Mutating a nanobody against an Acidobacteriaceae N-acetyltransferase domain-containing protein

Target sequence: MMNNDPSQKLMGRFKIEREGQISYLAYEIDGHKSISLLHTKVAPALRSRGIATELAQMAFEYAKENHLKVEIICPFVYHFLNKHPEYKPLVRTSSAYNPAASTNSR

Starting nanobody sequence: QVQLQESGGGLVQAGGSLRLSCAASGSSSSPDFMGWYRQAPGKQREFVAISGDDYTIYAGSVKGRFTISRDNAKNTVYLQMNSLEPEDTAVYYCNVYVDDEDYWGQGTQVTVSA

This is the structural model for those sequences.
Amino acid sequence: MMNNDPSQKLMGRFKIEREGQISYLAYEIDGHKSISLLHTKVAPALRSRGIATELAQMAFEYAKENHLKVEIICPFVYHFLNKHPEYKPLVRTSSAYNPAASTNSR
Amino acid sequence: QVQLQESGGGLVQAGGSLRLSCAASGSSSSPDFMGWYRQAPGKQREFVAISGDDYTIYAGSVKGRFTISRDNAKNTVYLQMNSLEPEDTAVYYCNVYVDDEDYWGQGTQVTVSA
């Protein structure tokens, strides 16, 4: 017997298609309260063009517009948050972001 | 292509220390960031620490006790774990992000006895 209750979990991908290549950030929405950002895949032909950053931004803007708390699983999204601290309030506190750049030794 | 070699796990008493290492090879590019995740039995994998070019990020539960560092000449990331608690018991996974792709190590077991 299949358990097809869409109100339990919604799986999806934020996608960018360029030059015939698809890149994505996989997610899972649990109810209407949180979105888990699972992993990012950039098409190999499109590396170093900022596509992973665009995908993360799409995900956080979606979460903001839909009043979802973000749970970060994907390592790149932690990196992204360092560059875009304005999204910190959307992130669940158990995933606390705490930047500690130590480029100045004095 | 990219190969990760983890080491440094083991058994230690509470209050003790361990240092994990992860060396990345097989990439022509330097990693954008390197880090550590962990997974305890019956739990989901969780973030521990990430080191990028000019930043580090720690999970709240390890801040002040763990220190991440890198040797860029060796493409190696380290995790110095001090003041270990039984709750730190987990398999620790190295993560390396290079050329817009995540790579994961095989994991190394850390066990902290009371």

The site includes a helical stretch of the target bearing P75, F76, Y78, H79, N82 and K83, along with strand residues T40 and K41, loop residues V42, R47 and S48, and helical A52. Below, target residues are always marked as such, and all others belong to the nanobody. Numbering runs sequentially along each chain, not by an antibody scheme.

All structures and binding effects here are computed, not measured, and may be mistaken. Each trial alters the working design, the best so far, beginning with the starting nanobody.

Trial 1. In CDR2, Y55 hydrogen-bonds to target H79 and rests against target H79 and N82. Does Y55G give better predicted affinity than the working design has?

Prediction: No, much poorer affinity. The variant has no reliable placement on the target. Glycine removes both ring and hydroxyl and adds flexibility, any of which could undermine the contact with the helix. Y55 stays.

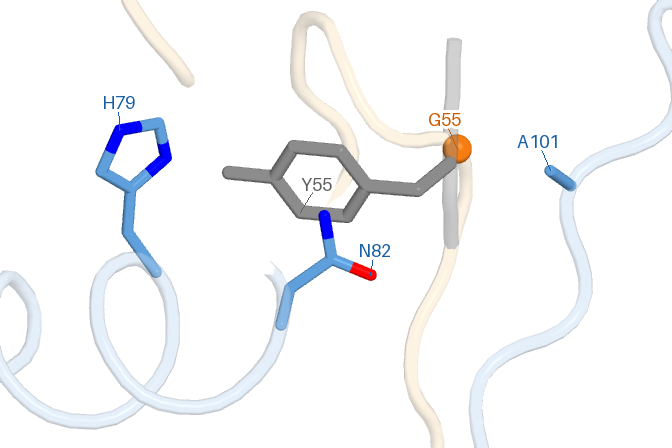
Y55G overlaid on the earlier pose, with the old side chain gray, the new one orange and target H79, N82 and A101 blue. Each close-up shows one of several predicted models, with close polar atoms joined by dashes; the text counts only contacts that most of the models share.

Trial 2. F33 in CDR1 lies against target P75, F76 and H79, while Y58 in CDR2 grazes target A96 and N98. What does F33H + Y58W do to modelled binding?

Prediction: It weakens binding greatly. No dependable pose emerges, and both mutations are dropped. Putting polar histidine against a largely nonpolar patch is a plausible cause, though Y58W may contribute.

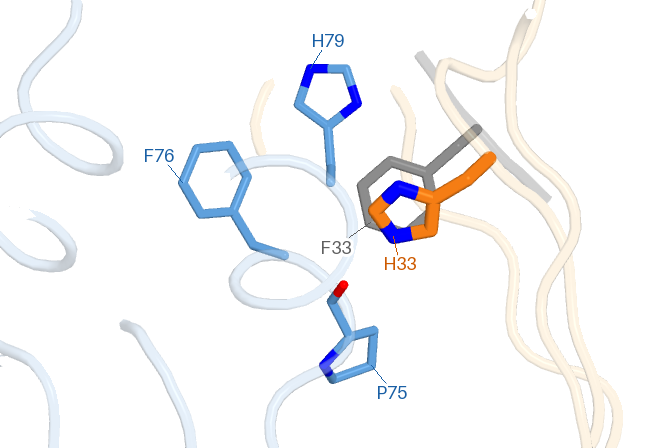
F33H with target P75, F76 and H79.

Trial 3. Y97 in CDR3 touches target F76, part of the patch that F33 covers. Is F33M + Y97G expected to bind more strongly than the working design?

Prediction: No, far more weakly. Its position on the target is uncertain, and the pair is discarded. Removing two rings around target F76 probably costs packing, but their shares cannot be separated.

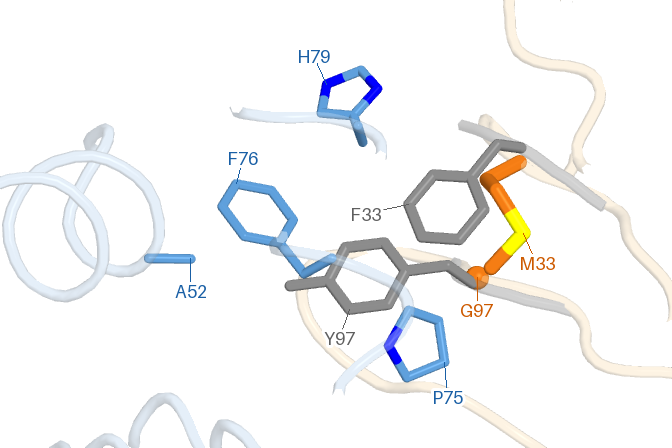
F33M + Y97G overlaid on the earlier pose, with target A52, P75, F76 and H79.

Trial 4. Y97W changes only the CDR3 tyrosine that meets target F76. Could you say whether the modelled binder attaches better than before?

Prediction: Yes, it attaches better. W97 keeps target F76 and also reaches target T40 and A52. The larger indole ring seems to fill space that tyrosine leaves open. Y97W enters the working design.

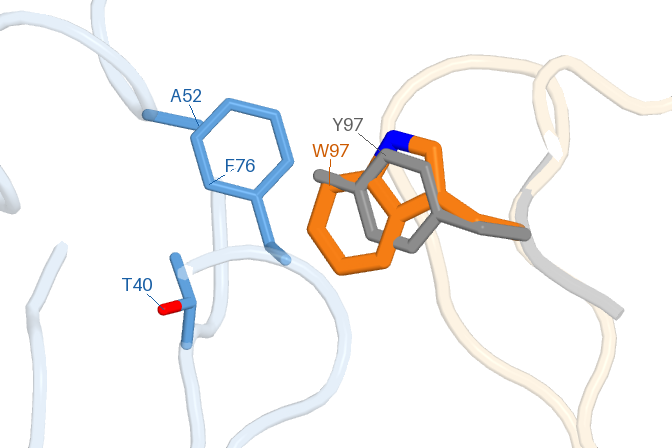
Y97W with target T40, A52 and F76.

Trial 5. F33W enlarges the CDR1 ring that covers target P75, F76 and H79. Does it give better predicted affinity than the working design has?

Prediction: No, much poorer affinity. The complex cannot be modelled with confidence. This spot may fit phenylalanine too closely to admit an indole, so F33 stays.

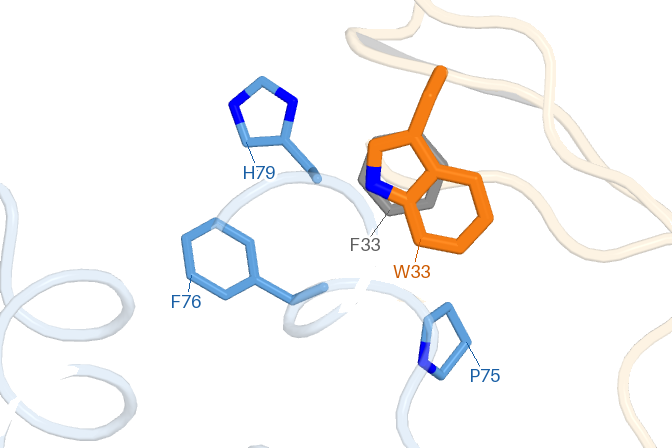
F33W with target P75, F76 and H79.

Trial 6. In CDR3, W97 contacts target T40, A52 and F76, and D99 brushes target R47. What does W97F + D99E do to computed binding?

Prediction: It weakens binding. F97 retains only target F76, while E99 makes glancing contact with target R47 and S48. The smaller ring's shorter reach is a likely cause, consistent with trial 4, although D99E is not tested alone. Neither is kept.

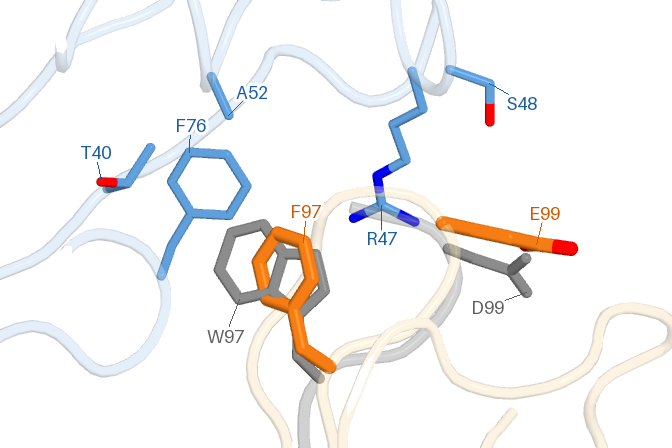
W97F + D99E with target T40, R47, S48, A52 and F76.

Trial 7. S30 in CDR1 has no lasting target contact, and D54 in CDR2 forms a salt bridge with target K83. Is S30K + D54N a stronger predicted binder than the working design?

Prediction: Yes, stronger. Neither new residue touches the target consistently, and the salt bridge is gone, so the contacts do not explain the gain. Both mutations are carried forward.

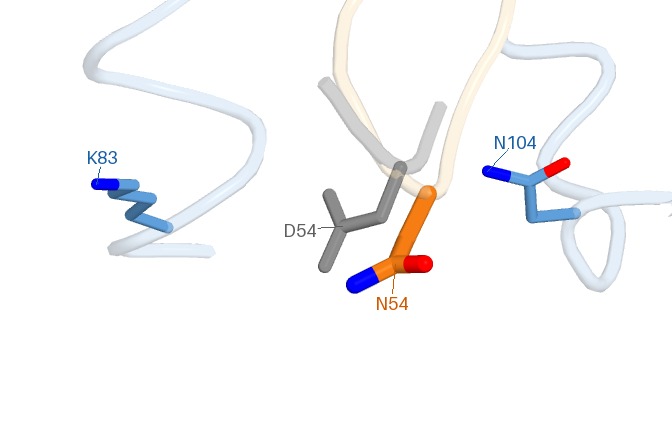
D54N with target K83 and N104.

Trial 8. D32, next to F33 in CDR1, has no regular partner on the target. After D32V, is the binder expected to attach better than before?

Prediction: Yes, it attaches better. V32 settles against target H79. A small nonpolar side chain probably extends the packing around F33, without the cost of taking a charge out of water. D32V joins the working design.

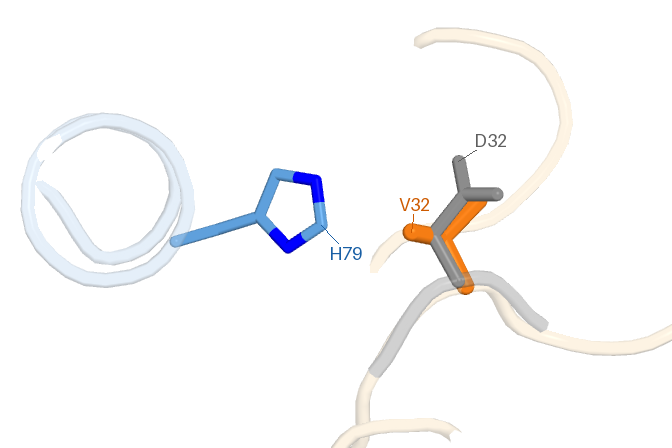
D32V with target H79.

Trial 9. D100 in CDR3 sits against target V42 and R47 and hydrogen-bonds to the backbone of target S48. Does D100Q improve on the working design's predicted affinity?

Prediction: No, affinity is much poorer. Q100 touches target R47 and S48, but loses the hydrogen bond and target V42, and the binder shifts. Aspartate's short reach and negative charge may suit this arginine-bearing loop better than a longer, neutral amide. D100 stays.

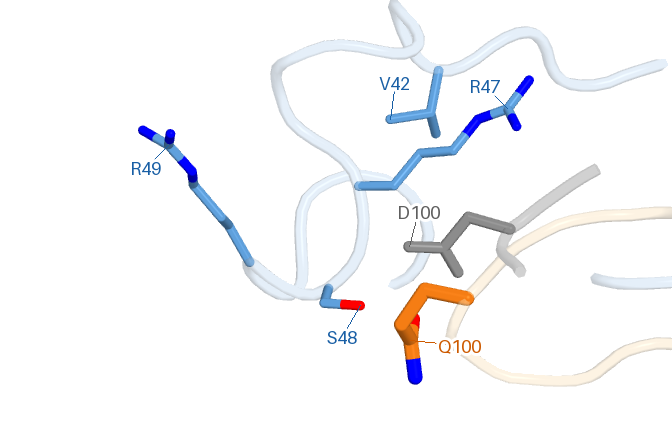
D100Q with target V42, R47, S48 and R49.

Trial 10. D53 in CDR2 makes no persistent contact, whereas W97 spans target T40, A52 and F76. What does D53Y + W97L do to modelled binding?

Prediction: It weakens binding sharply. There is no trustworthy pose, and both are dropped. Leucine probably cannot replace the broad, flat indole, though the added bulk at 53 could also interfere.

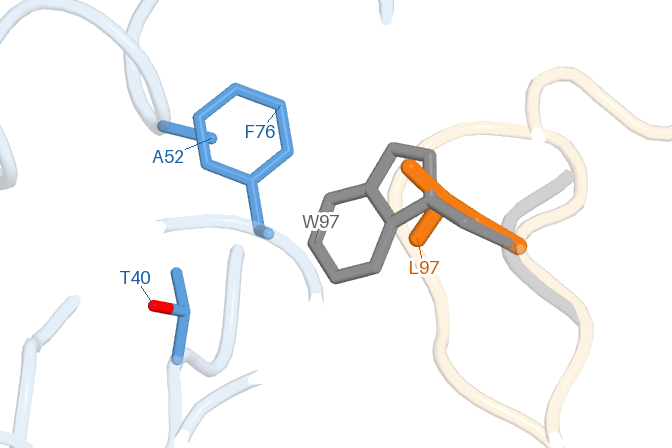
W97L overlaid on the earlier pose, with target T40, A52 and F76.

Trial 11. Y55D replaces the CDR2 tyrosine that lies along target H79 and N82 and hydrogen-bonds to the former. Is this variant a stronger predicted binder than the working design?

Prediction: No, weaker. D55 hydrogen-bonds to target N82, which I57 now touches too, but position 55 loses target H79. As with glycine, the missing ring appears costly, and a new polar contact does not seem to compensate. Y55 remains.

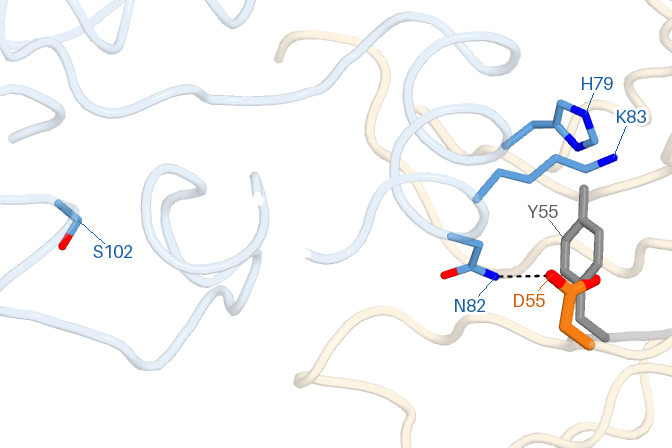
Y55D with target H79, N82, K83 and S102.

Trial 12. In CDR2, T56 skims target A101, S102 and T103, and I57 leans on target Y78. In CDR3, D102 only just reaches target P75. Could you say whether the modelled binder attaches better after T56S + I57F + D102L?

Prediction: Yes, it attaches better. S56 has no stable contact, F57 meets target Y78 and N82, and L102 rests on target P75. The binder repositions, bringing I50 against target H79 and Y55 against target K83, to which N54 now hydrogen-bonds. Broader nonpolar packing along the helix may be responsible, but no single mutation can take the credit. All three are kept.

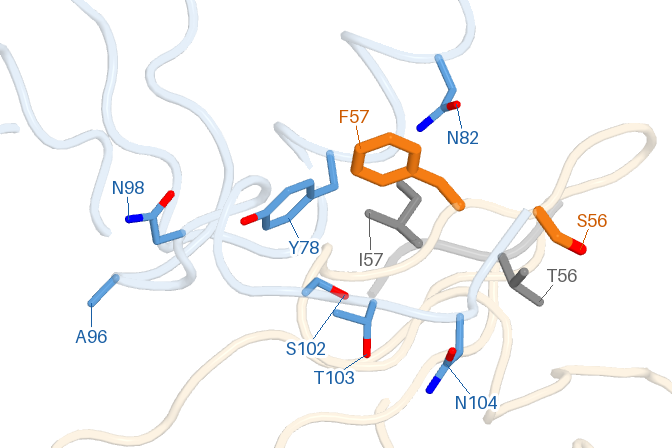
T56S + I57F with target Y78, N82, A96, N98, S102, T103 and N104.

Trial 13. D100 still touches target V42 and R47 and bonds to the backbone of target S48. Does D100Y give better computed affinity than the working design has?

Prediction: No, far poorer affinity. The binder cannot be placed reliably. A bulky ring presumably cannot reproduce the close polar fit of aspartate, which is retained.

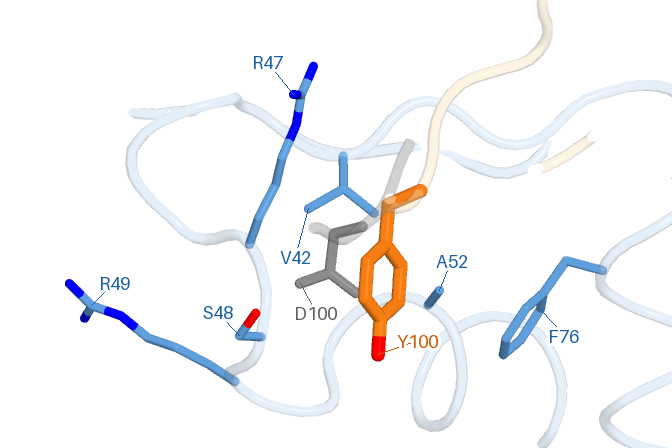
D100Y with target V42, R47, S48, R49, A52 and F76.

Trial 14. D99 now makes a backbone hydrogen bond with target R47, beside D100's contacts with target V42, R47 and S48. What does D99G + D100H do to predicted binding?

Prediction: It weakens binding greatly. No convincing pose is found, and the pair is rejected. Losing D100 could suffice, given trials 9 and 13, but glycine also removes a charge and may loosen CDR3.

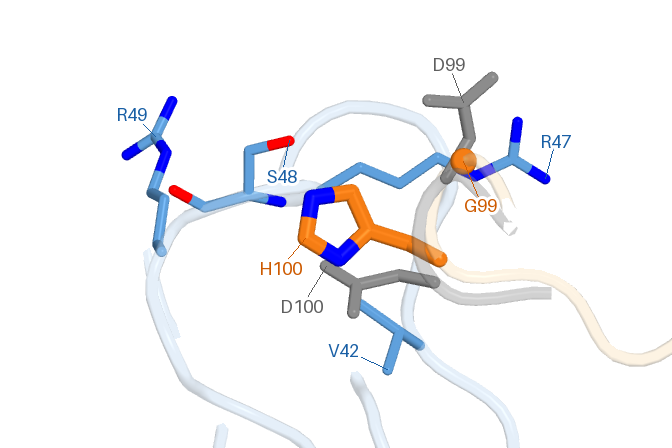
D99G + D100H overlaid on the earlier pose, with target V42, R47, S48 and R49.

Trial 15. F57 in CDR2 contacts target Y78 and N82. Is the F57H variant expected to be a stronger binder than the working design?

Prediction: No, about equivalent. H57 keeps target Y78 and gives up target N82, suggesting that the latter contact matters little and that a polar ring is tolerated here. The working design keeps F57.

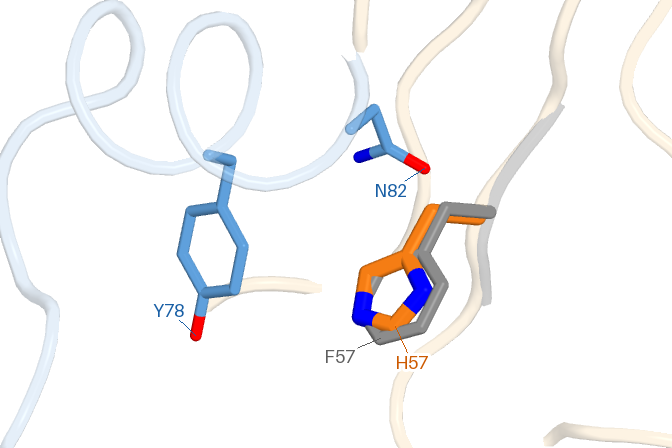
F57H with target Y78 and N82.

Trial 16. V32 in CDR1 presses against target H79. After V32G, does the modelled binder attach better than before?

Prediction: No, it attaches much less well. G32 hardly reaches target H79, and the pose changes. D53, N54 and Y55 all lose target K83, while K63 gains target N98 and E101 forms a salt bridge with target K41. Valine may both supply packing and steady the binder on the helix. V32 stays.

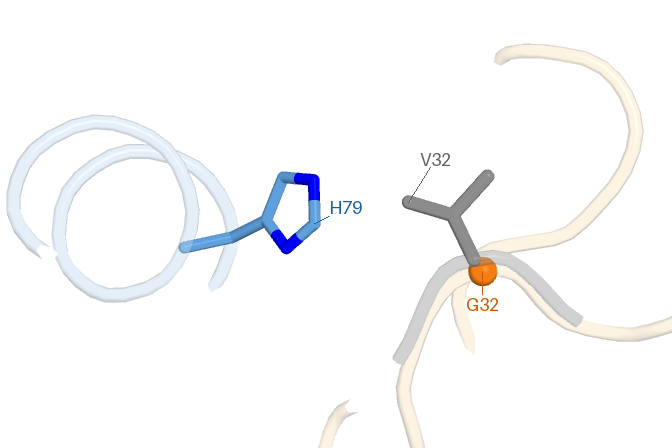
V32G with target H79.

Trial 17. In the current pose, D53 in CDR2 forms a salt bridge with target K83. Does D53A give better predicted affinity than the working design has?

Prediction: No, about equal affinity. A53 makes no consistent contact, the binder moves, and N54 loses its hydrogen bond to target K83. These polar links may add little because water competes for them. D53A is not adopted.

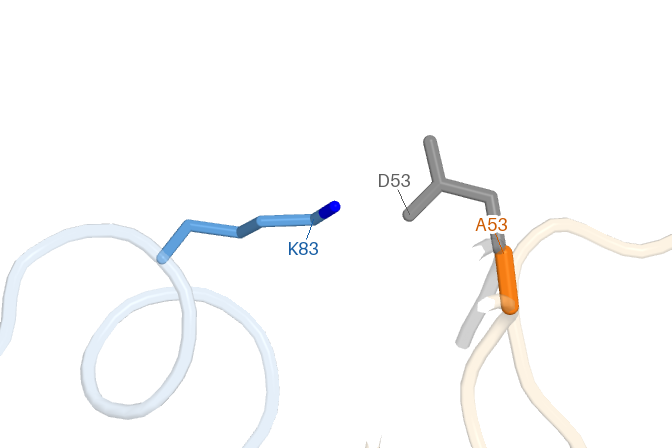
D53A with target K83.

Trial 18. L102 in CDR3 rests on target P75. What does L102F do to computed binding?

Prediction: It weakens binding greatly. F102 touches target C74, P75 and F76, and E101 gains a salt bridge with target K41. However, the binder shifts, parting I50 from target H79, and N54 and Y55 from target K83. The ring seems to gain local contact at the expense of the overall fit. L102 stays.

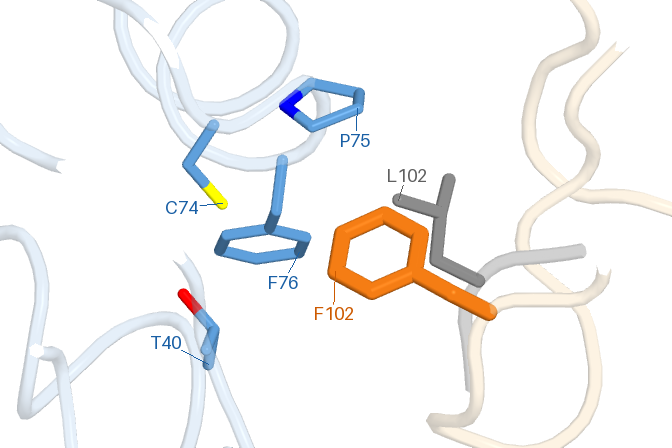
L102F with target T40, C74, P75 and F76.

The best design overall comes from trial 12 and carries S30K + D32V + D54N + T56S + I57F + Y97W + D102L. It is predicted to bind far better than the starting nanobody, and its interface is modelled with confidence.

Final sequence: QVQLQESGGGLVQAGGSLRLSCAASGSSSKPVFMGWYRQAPGKQREFVAISGDNYSFYAGSVKGRFTISRDNAKNTVYLQMNSLEPEDTAVYYCNVWVDDELYWGQGTQVTVSA

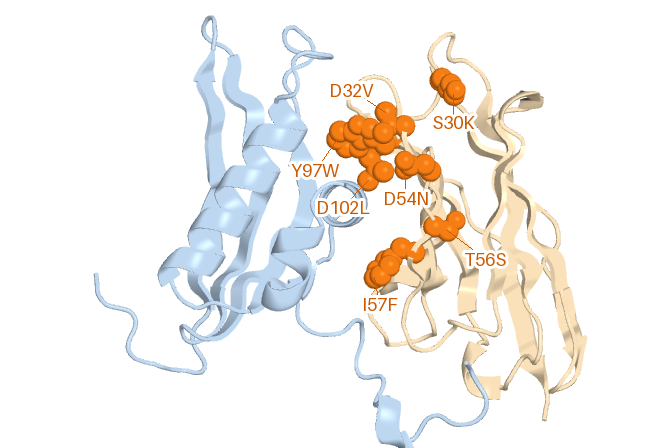
The final complex, with the target pale blue, the binder pale orange and side chains that differ from the start as orange spheres.

Against this target, the predictions favor closely fitted nonpolar and aromatic side chains along the helix. Phenylalanine at 33 covers target P75, F76 and H79, valine at 32 and tyrosine at 55 also meet target H79, and tryptophan at 97 reaches from target F76 to target T40 and A52. Leucine suits position 102, although it arrives with other mutations. Framework residues Y37 and W104 on target P75, and F47 on target Y78, add to this surface but are untested.

At the target loop around R47 and S48, the predictions favor aspartate at 100 over every replacement tried. They are more tolerant at 53, where alanine serves about as well as aspartate, and at 57, where histidine roughly matches phenylalanine. They argue against stripping the side chain from 32, removing the ring at 55, shrinking 97, or enlarging 33 to tryptophan or 102 to phenylalanine, even where extra bulk adds local contacts.